The target is a (2Fe-2S) ferredoxin domain-containing protein from Sphingomonadaceae.

Target sequence: MRDDVPAEWRKAVLVCAKCSKKVKGGFGKNGRTPLARALRALSNGRKGRKADFGVIETRCLKLCPKGRVVLIDGAEPGRWMLVKPGTPVEEVAGRLGLSPPPA

Starting minibinder sequence: GSEEERRRLGTYVFIYPPSAVPSEGRLERFREAARRAVREVARRFGLSPSTFSFFVVEDSKGRPVVILPHMTRRQARVFRRALREALRS

Predicted structure:
């Protein structure tokens, strides 16, 4: 078996890829950025194992609410968040405990 | 604080290639293997298996992903070895 690729992150965040595709972006300054990409941009600008937190786009979660993107906090996988397009990505990150409060 | 860092809980993620298991039933095989690996970690550290949560998902590229939100680095290392062994059987 090939070796796995381990990562140590502050948190893992799961984003439904199907929901993201159906809302056709919806985030970022131009409203055209998928949620997962917008969240990754808030990290430390790094990718993969070097990111501050991990964002994993998941295949089919069998729940695809109209006009929302399903997001799962990896620390509490029984609690699903429904995120409306247009929500400031910093607010989403704040709900996940990923941004420090302003000084 | 290296001693406190070794005891700090972190999130560990293991990403496997799409070919790691057959496509039908493959996530359940990973879940079964992960349960066995959790039991081994619990045994080695003198803890209940219910101390540890994990979940297994398939990412958008078809890769199995095992997520351990609350382990120390040493526990995650034991888990990784035990998971590898469980997947061989």
């Amino acid at each position: 078996m090939r070796d796995d690729v381990p990562a140590e992150w502050r948190k893992a965040v799961l984003v439904c890829a199907k929901c993201s595709k159906k809302v056709k972006g919806g985030f970022g300054k131009n409203g055209r950025t998928p949620l997962a990409r917008a969240l990754r941009a808030l990290s430390n600008g790094r990718k993969g194992r070097k990111a501050d937190f991990g964002v994993i786009e998941t295949r089919c979660l069998k729940l695809c609410p109209k006009g929302r993107v399903v997001l799962i906090d990896g620390a509490e996988p029984g609690r699903w968040m429904l995120v409306k397009p247009g929500t400031p990505v910093e607010e989403v990150a704040g709900r996940l405990g990923l941004s420090p409060p302003p000084a | 604080g290296s001693e406190e860092e070794r005891r700090r809980l972190g999130t560990y993620v293991f990403i496997y290639p799409p070919s790691a298991v057959p496509s039908e039933g493959r996530l359940e095989r990973f879940r079964e293997a992960a349960r066995r690996a959790v039991r081994e970690v619990a045994r080695r550290f003198g803890l209940s298996p219910s101390t540890f949560s994990f979940f297994v998902v398939e990412d958008s590229k078809g890769r199995p992903v095992v997520i351990l939100p609350h382990m120390t680095r040493r526990q995650a290392r034991v888990f990784r070895r035990a998971l590898r062994e469980a997947l061989r059987s």

All structures and effects on binding described here are computed, and none has been tested experimentally.

## Mutant 1: positions 59, 65 and 87

The sequence containing Asp59→Phe, Val65→Leu and Leu87→Pro is predicted to bind the target far more loosely than the starting design, which remains the running best. Originally, binder Asp59 (strand 2) grazes target Ile56 through Arg59, binder Val65 (strand 3) grazes target Ile56, and binder Leu87 (helix 3) rests on target Met1. The mutant cannot be placed reliably on the target. Proline may disrupt the helix, but the edits are not tested separately.

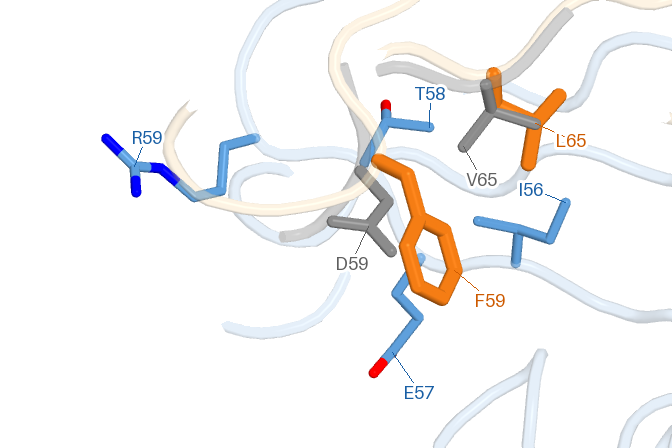
Binder edits Asp59→Phe and Val65→Leu near target Ile56, Glu57, Thr58 and Arg59, with old side chains gray, new ones orange and target residues blue. The close-ups each come from a single predicted structure, whose polar contacts are dashed; the text follows the consensus of the predictions, so the two can differ.

## Mutant 2: positions 11, 14 and 70

In comparison to the running best, the binder carrying Thr11→Asp, Phe14→Glu and His70→Phe shows a large predicted loss of affinity and is dropped. Binder Thr11, in a loop, forms a backbone hydrogen bond with target Trp9 and leans on target Lys11. Binder Phe14 (strand 1) covers target Asp4 and Pro6, while loop residue His70 skims target Ala75. The mutant has no dependable binding orientation. One possible cause is repulsion between the new Glu14 and target Asp4.

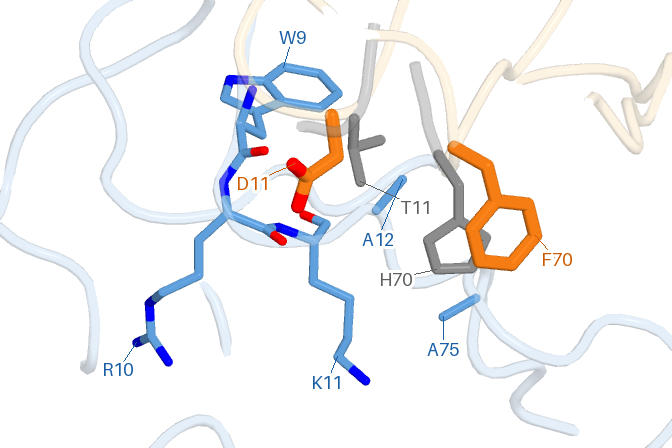
Thr11→Asp and His70→Phe, overlaid on the earlier design's pose, with target Trp9 through Ala12 and Ala75.

## Mutant 3: position 11

The Thr11→Leu variant is predicted to bind the target about equally and is not retained. Leucine trades threonine's contacts with target Trp9 and Lys11 for packing against target Ala12, Gly74 and Ala75. Binder Tyr12 also loses its hydrogen bond to target Glu8, and binder Arg80 leaves target Pro6. The new nonpolar contacts may simply offset these losses.

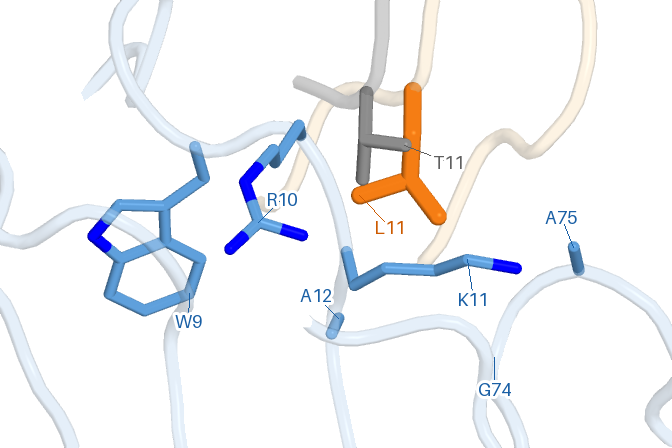
Thr11→Leu with target Trp9 through Ala12, Gly74 and Ala75.

## Mutant 4: position 60

Relative to the running best, the Ser60→Val mutant is expected to bind the same and is set aside. Either residue in this binder loop lies against target Glu57 and shares a backbone hydrogen bond with it. That bond needs no side-chain hydroxyl, which may explain the tolerance.

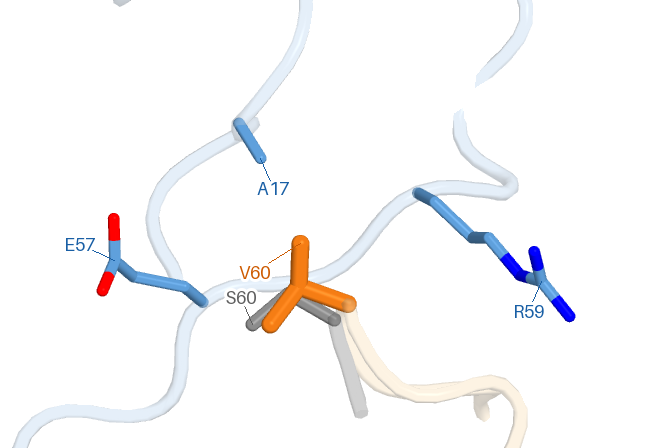
Ser60→Val with target Ala17, Glu57 and Arg59.

## Mutant 5: positions 11, 55 and 60

The sequence containing Thr11→Leu, Phe55→Ile and Ser60→Val is predicted to bind more tightly and becomes the running best. Binder Leu11 shifts from target Trp9 and Lys11 to Gly74 and Ala75, and binder Val60 keeps its hold on target Glu57. In strand 2, Ile55 meets the same target residues as phenylalanine: Leu14, Gly74 and Pro77.

The other two edits are neutral individually, which points toward isoleucine, a branched residue well suited to strands and nonpolar surfaces. It is never tested alone, however, so the gain may need the combination.

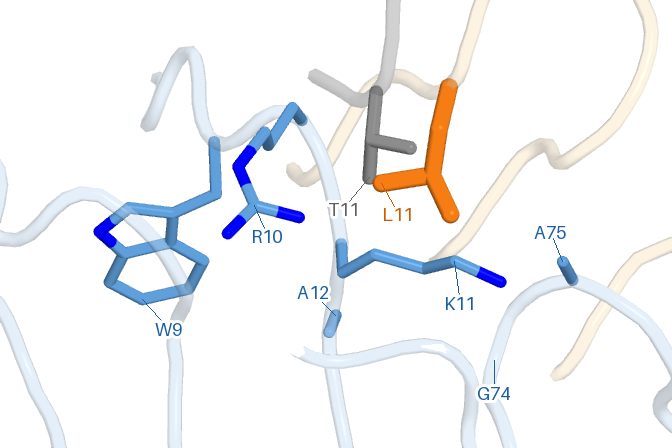
Thr11→Leu with target Trp9 through Ala12, Gly74 and Ala75.

## Mutant 6: position 31

In comparison to the running best, the binder carrying Arg31→Ala shows no change in predicted affinity and is not kept. Neither residue engages the target consistently from this site in helix 2. Binder Ile55 exchanges target Gly74 for Ile72, with no evident consequence.

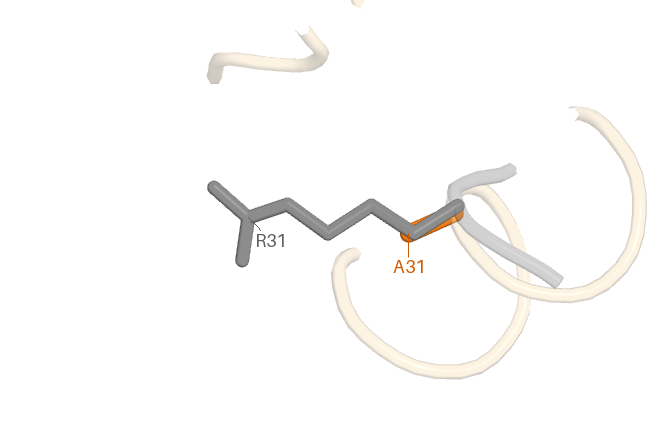
Arg31→Ala, with no target residue near enough to be drawn.

## Mutant 7: positions 54 and 70

The variant with Phe54→Glu and His70→Trp is predicted to bind the target worse and is dropped. Both sites lie in binder loops. Glutamate gives up phenylalanine's light touch on target Pro77, while tryptophan only skims target Ala75, as histidine does. Binder strand 1 also loosens: Val13 loses its backbone hydrogen bond to target Ala7, Phe14 leaves target Pro6, and Tyr16 leaves target Asp4. A charge may suit position 54 poorly, but either edit could be responsible.

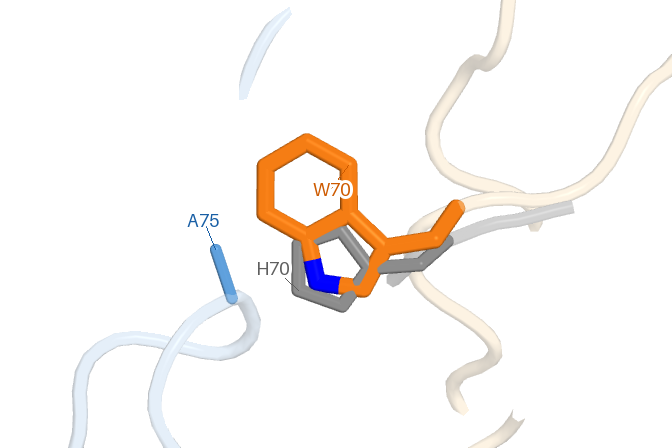
His70→Trp beside target Ala75.

## Mutant 8: positions 9 and 14

Relative to the running best, the mutant combining Leu9→Pro and Phe14→Tyr is predicted to bind better, and both edits are carried forward. Binder position 9, in a loop, has no lasting target contact before or after, and Tyr14 rests on target Pro6 just as phenylalanine does. The contacts do not explain the gain. Proline might stiffen the loop, or tyrosine's hydroxyl might suit the partly polar surroundings.

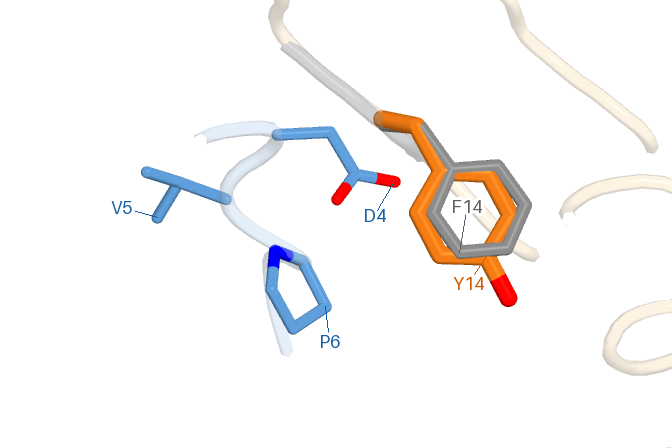
Phe14→Tyr with target Asp4, Val5 and Pro6.

## Mutant 9: position 84

The sequence containing Arg84→Asp is expected to bind with unchanged tightness and is not retained. Neither side chain holds the target from this position in helix 3. Elsewhere, binder Leu11, Ile55 and Ile67 gain packing against target Trp9, Ile72 and Ala12, respectively. Meanwhile, binder Val13 and Ile15 lose backbone hydrogen bonds to target Ala7 and Val5, and binder Tyr14 leaves target Pro6. These shifts may cancel, or the strand 1 pairing may contribute little.

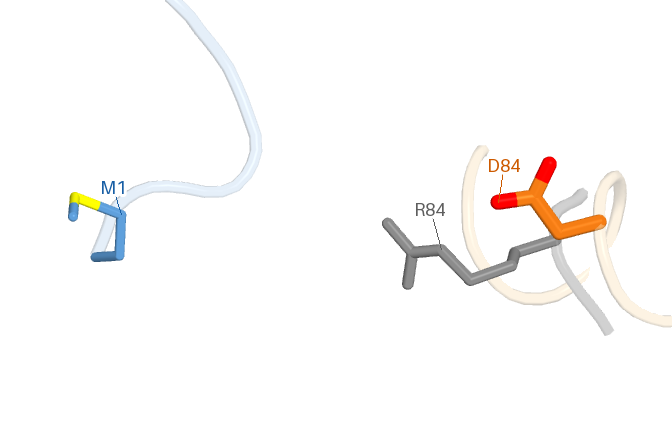
Arg84→Asp with target Met1.

## Mutant 10: positions 57 and 58

In comparison to the running best, the binder carrying Val57→Ala and Glu58→Arg shows no change in predicted affinity and is set aside. Both sit in strand 2. Alanine scarcely reaches target Leu14 and Thr58, which valine contacts fully. Arginine replaces a salt bridge to target Arg59 with two neighboring positive charges, yet preserves the backbone hydrogen bond and packing there. The strand 1 contacts lost in mutant 9 disappear again. The tolerance suggests that backbone pairing matters more than charge at position 58.

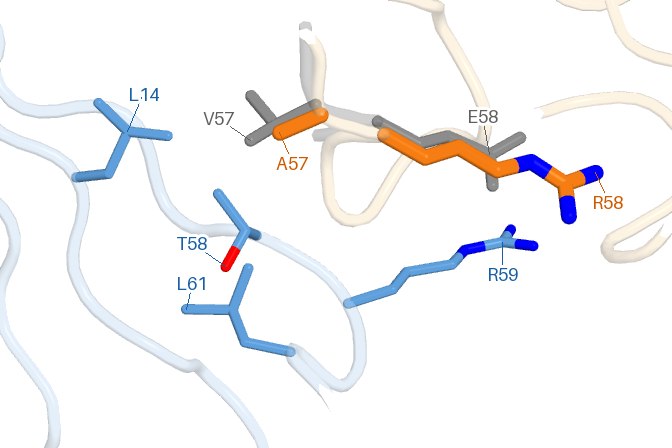
Val57→Ala and Glu58→Arg with target Leu14, Thr58, Arg59 and Leu61.

## Mutant 11: positions 11, 54 and 55

The variant with Leu11→Phe, Phe54→Tyr and Ile55→His is expected to bind the target far worse and is dropped. Binder Leu11, which lies against target Lys11 and Ala12 in the running best, adds target Arg10 as phenylalanine. Binder Tyr54 still only brushes target Pro77. Binder His55 keeps target Pro77 but loses Leu14 and Gly74.

The same strand 1 contacts vanish as in the neutral mutants 9 and 10, so they are an unlikely explanation. A polar histidine withdrawing from the nonpolar patch is more plausible, although that edit is not isolated.

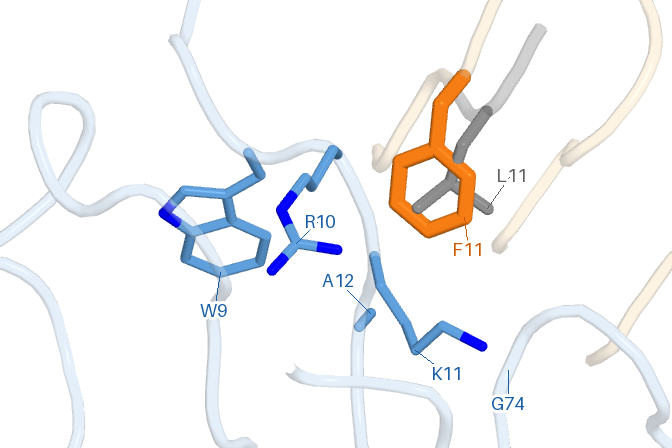
Leu11→Phe with target Trp9 through Ala12 and Gly74.

## Mutant 12: position 54

Relative to the running best, the Phe54→Trp mutant is predicted to bind better, and the edit is carried forward. The larger ring still makes only marginal contact with target Pro77, but binder Leu11 gains packing against target Trp9. The benefit belongs to this single edit and may be indirect, perhaps through a better-supported binder loop.

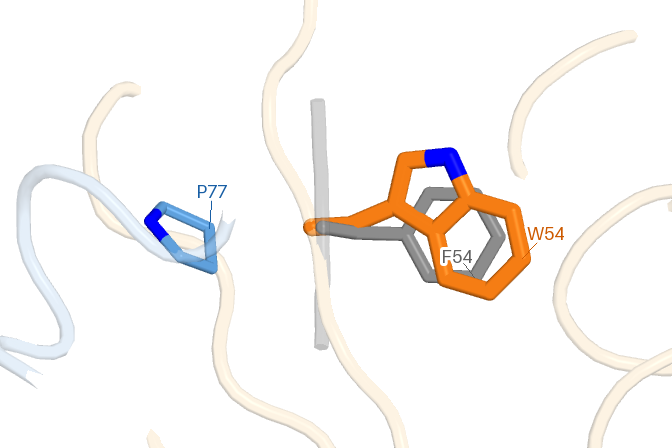
Phe54→Trp beside target Pro77.

## Mutant 13: positions 14, 53 and 67

The sequence containing Tyr14→Trp, Ser53→Ala and Ile67→Leu is predicted to bind with unchanged tightness and is not kept. Binder Tyr14 contacts target Asp4 in the running best, whereas tryptophan finds no regular partner. Loop residue Ala53 stays against target Pro77. In strand 3, Leu67 retains target Leu14 and Gly74 and adds Ala12, consistent with one aliphatic side chain standing in for another. Binder Arg80 also gains a hydrogen bond to the backbone of target Asp3.

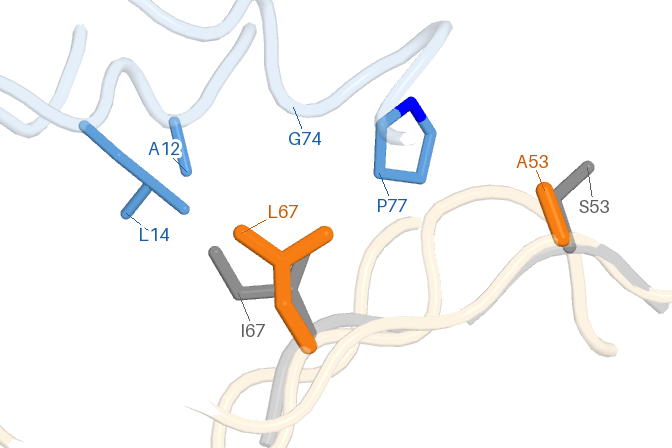
Ile67→Leu and Ser53→Ala with target Ala12, Leu14, Gly74 and Pro77.

## Mutant 14: position 67

In comparison to the running best, the binder carrying Ile67→Ala shows a predicted loss of affinity and is dropped. Alanine loses target Leu14 and hardly reaches Gly74. Binder Ile55 also leaves target Leu14, picking up target Trp80, and binder Leu11 leaves target Trp9. Given the tolerance of leucine in mutant 13, position 67 appears to need enough nonpolar bulk to cover target Leu14.

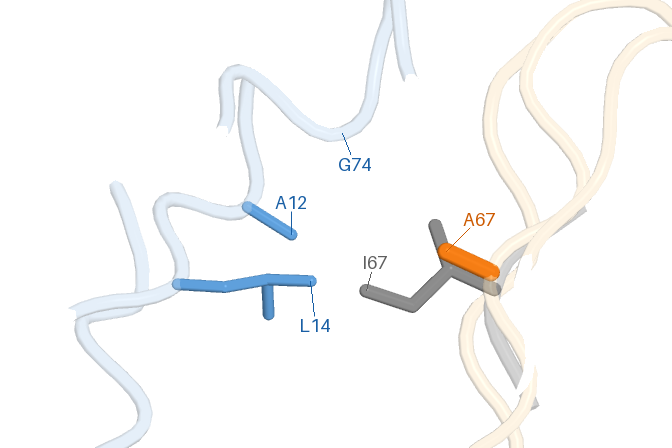
Ile67→Ala with target Ala12, Leu14 and Gly74.

## Mutant 15: positions 53 and 80

The variant with Ser53→Asp and Arg80→Tyr is predicted to bind the target about equally and is not retained. Binder Asp53 lies against target Pro77, as serine and alanine do. In helix 3, Tyr80 exchanges arginine's salt bridge with target Asp4 for packing against target Asp3, while binder Pro69 gains contact with target Gly74. The salt bridge appears replaceable.

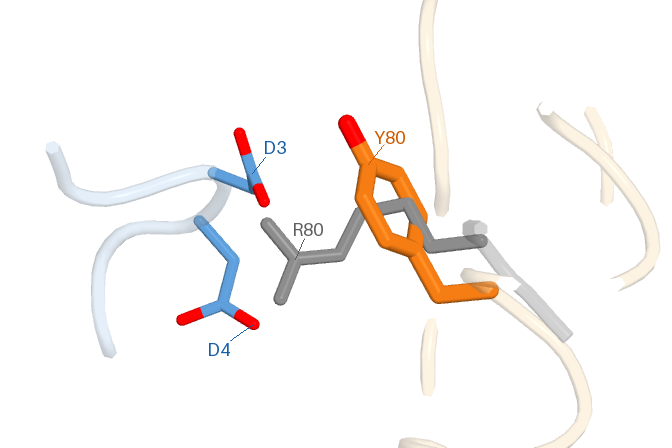
Arg80→Tyr with target Asp3 and Asp4.

## Mutant 16: position 58

Relative to the running best, the Glu58→Asp mutant is predicted to bind the same and is set aside. The shorter binder side chain loses the salt bridge to target Arg59, but the backbone hydrogen bond and packing persist. Together with mutant 10, this suggests that the ion pair adds little.

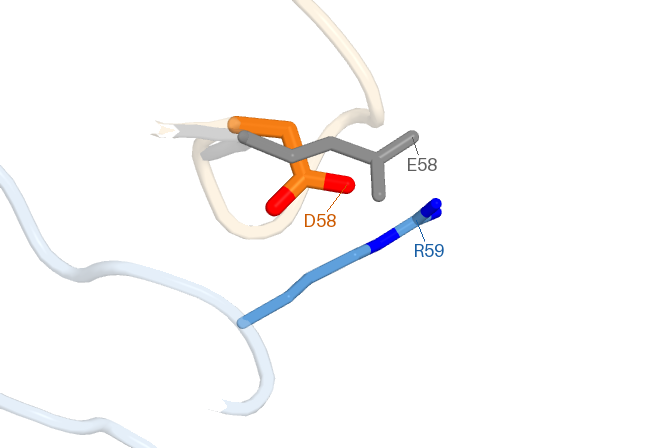
Glu58→Asp beside target Arg59.

## Mutant 17: positions 13 and 80

The sequence containing Val13→Ile and Arg80→His is expected to bind with unchanged tightness and is not kept. In binder strand 1, isoleucine rests on target Trp9 as valine does, although binder Leu11 loses that contact. Binder His80 disengages from target Asp4, and binder Arg73 takes over the salt bridge, possibly compensating.

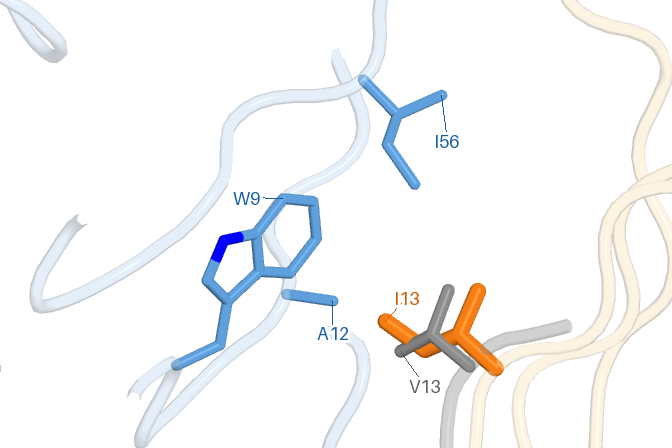
Val13→Ile with target Trp9, Ala12 and Ile56.

## What the predictions favor

The best design overall is mutant 12, carrying Leu9→Pro, Thr11→Leu, Phe14→Tyr, Phe54→Trp, Phe55→Ile and Ser60→Val. It is predicted to bind far better than the starting design, with a confidently modeled interface.

Final sequence: GSEEERRRPGLYVYIYPPSAVPSEGRLERFREAARRAVREVARRFGLSPSTFSWIVVEDVKGRPVVILPHMTRRQARVFRRALREALRS

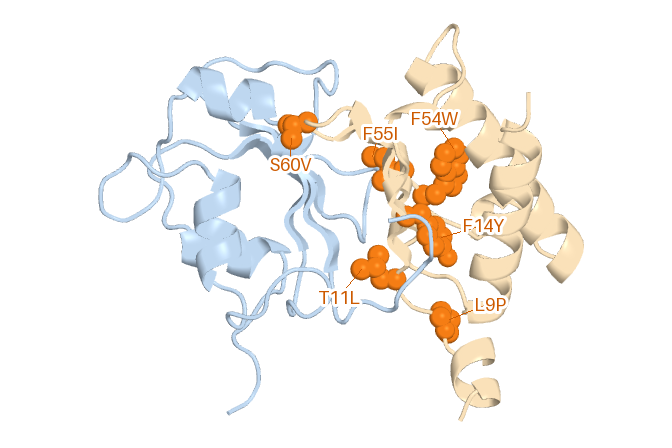
The final complex, with the target pale blue, the binder pale orange and side chains that differ from the start as orange spheres.

The predictions favor nonpolar coverage of target Leu14 and nearby Gly74 and Pro77. Binder positions 55 and 67 supply it: isoleucine suits 55, and isoleucine or leucine suits 67. Binder Val57 also reaches this patch but appears less critical. Tryptophan is favored at binder position 54 despite little direct contact.

Binder positions 58 and 60 pair through their backbones with target Arg59 and Glu57 and tolerate different side chains. Aliphatic residues at binder positions 11 and 13 cover target Trp9, and binder Tyr14, favored together with Pro9, meets target Asp4. The salt bridges from binder Glu58 and Arg80 appear individually dispensable.

The clearest edit to avoid is shrinking binder position 67 to alanine. Histidine at 55, acidic residues at 11, 14 or 54, large aromatics at 70 and proline in helix 3 also warrant caution, although each accompanies a predicted loss only in combination with other edits.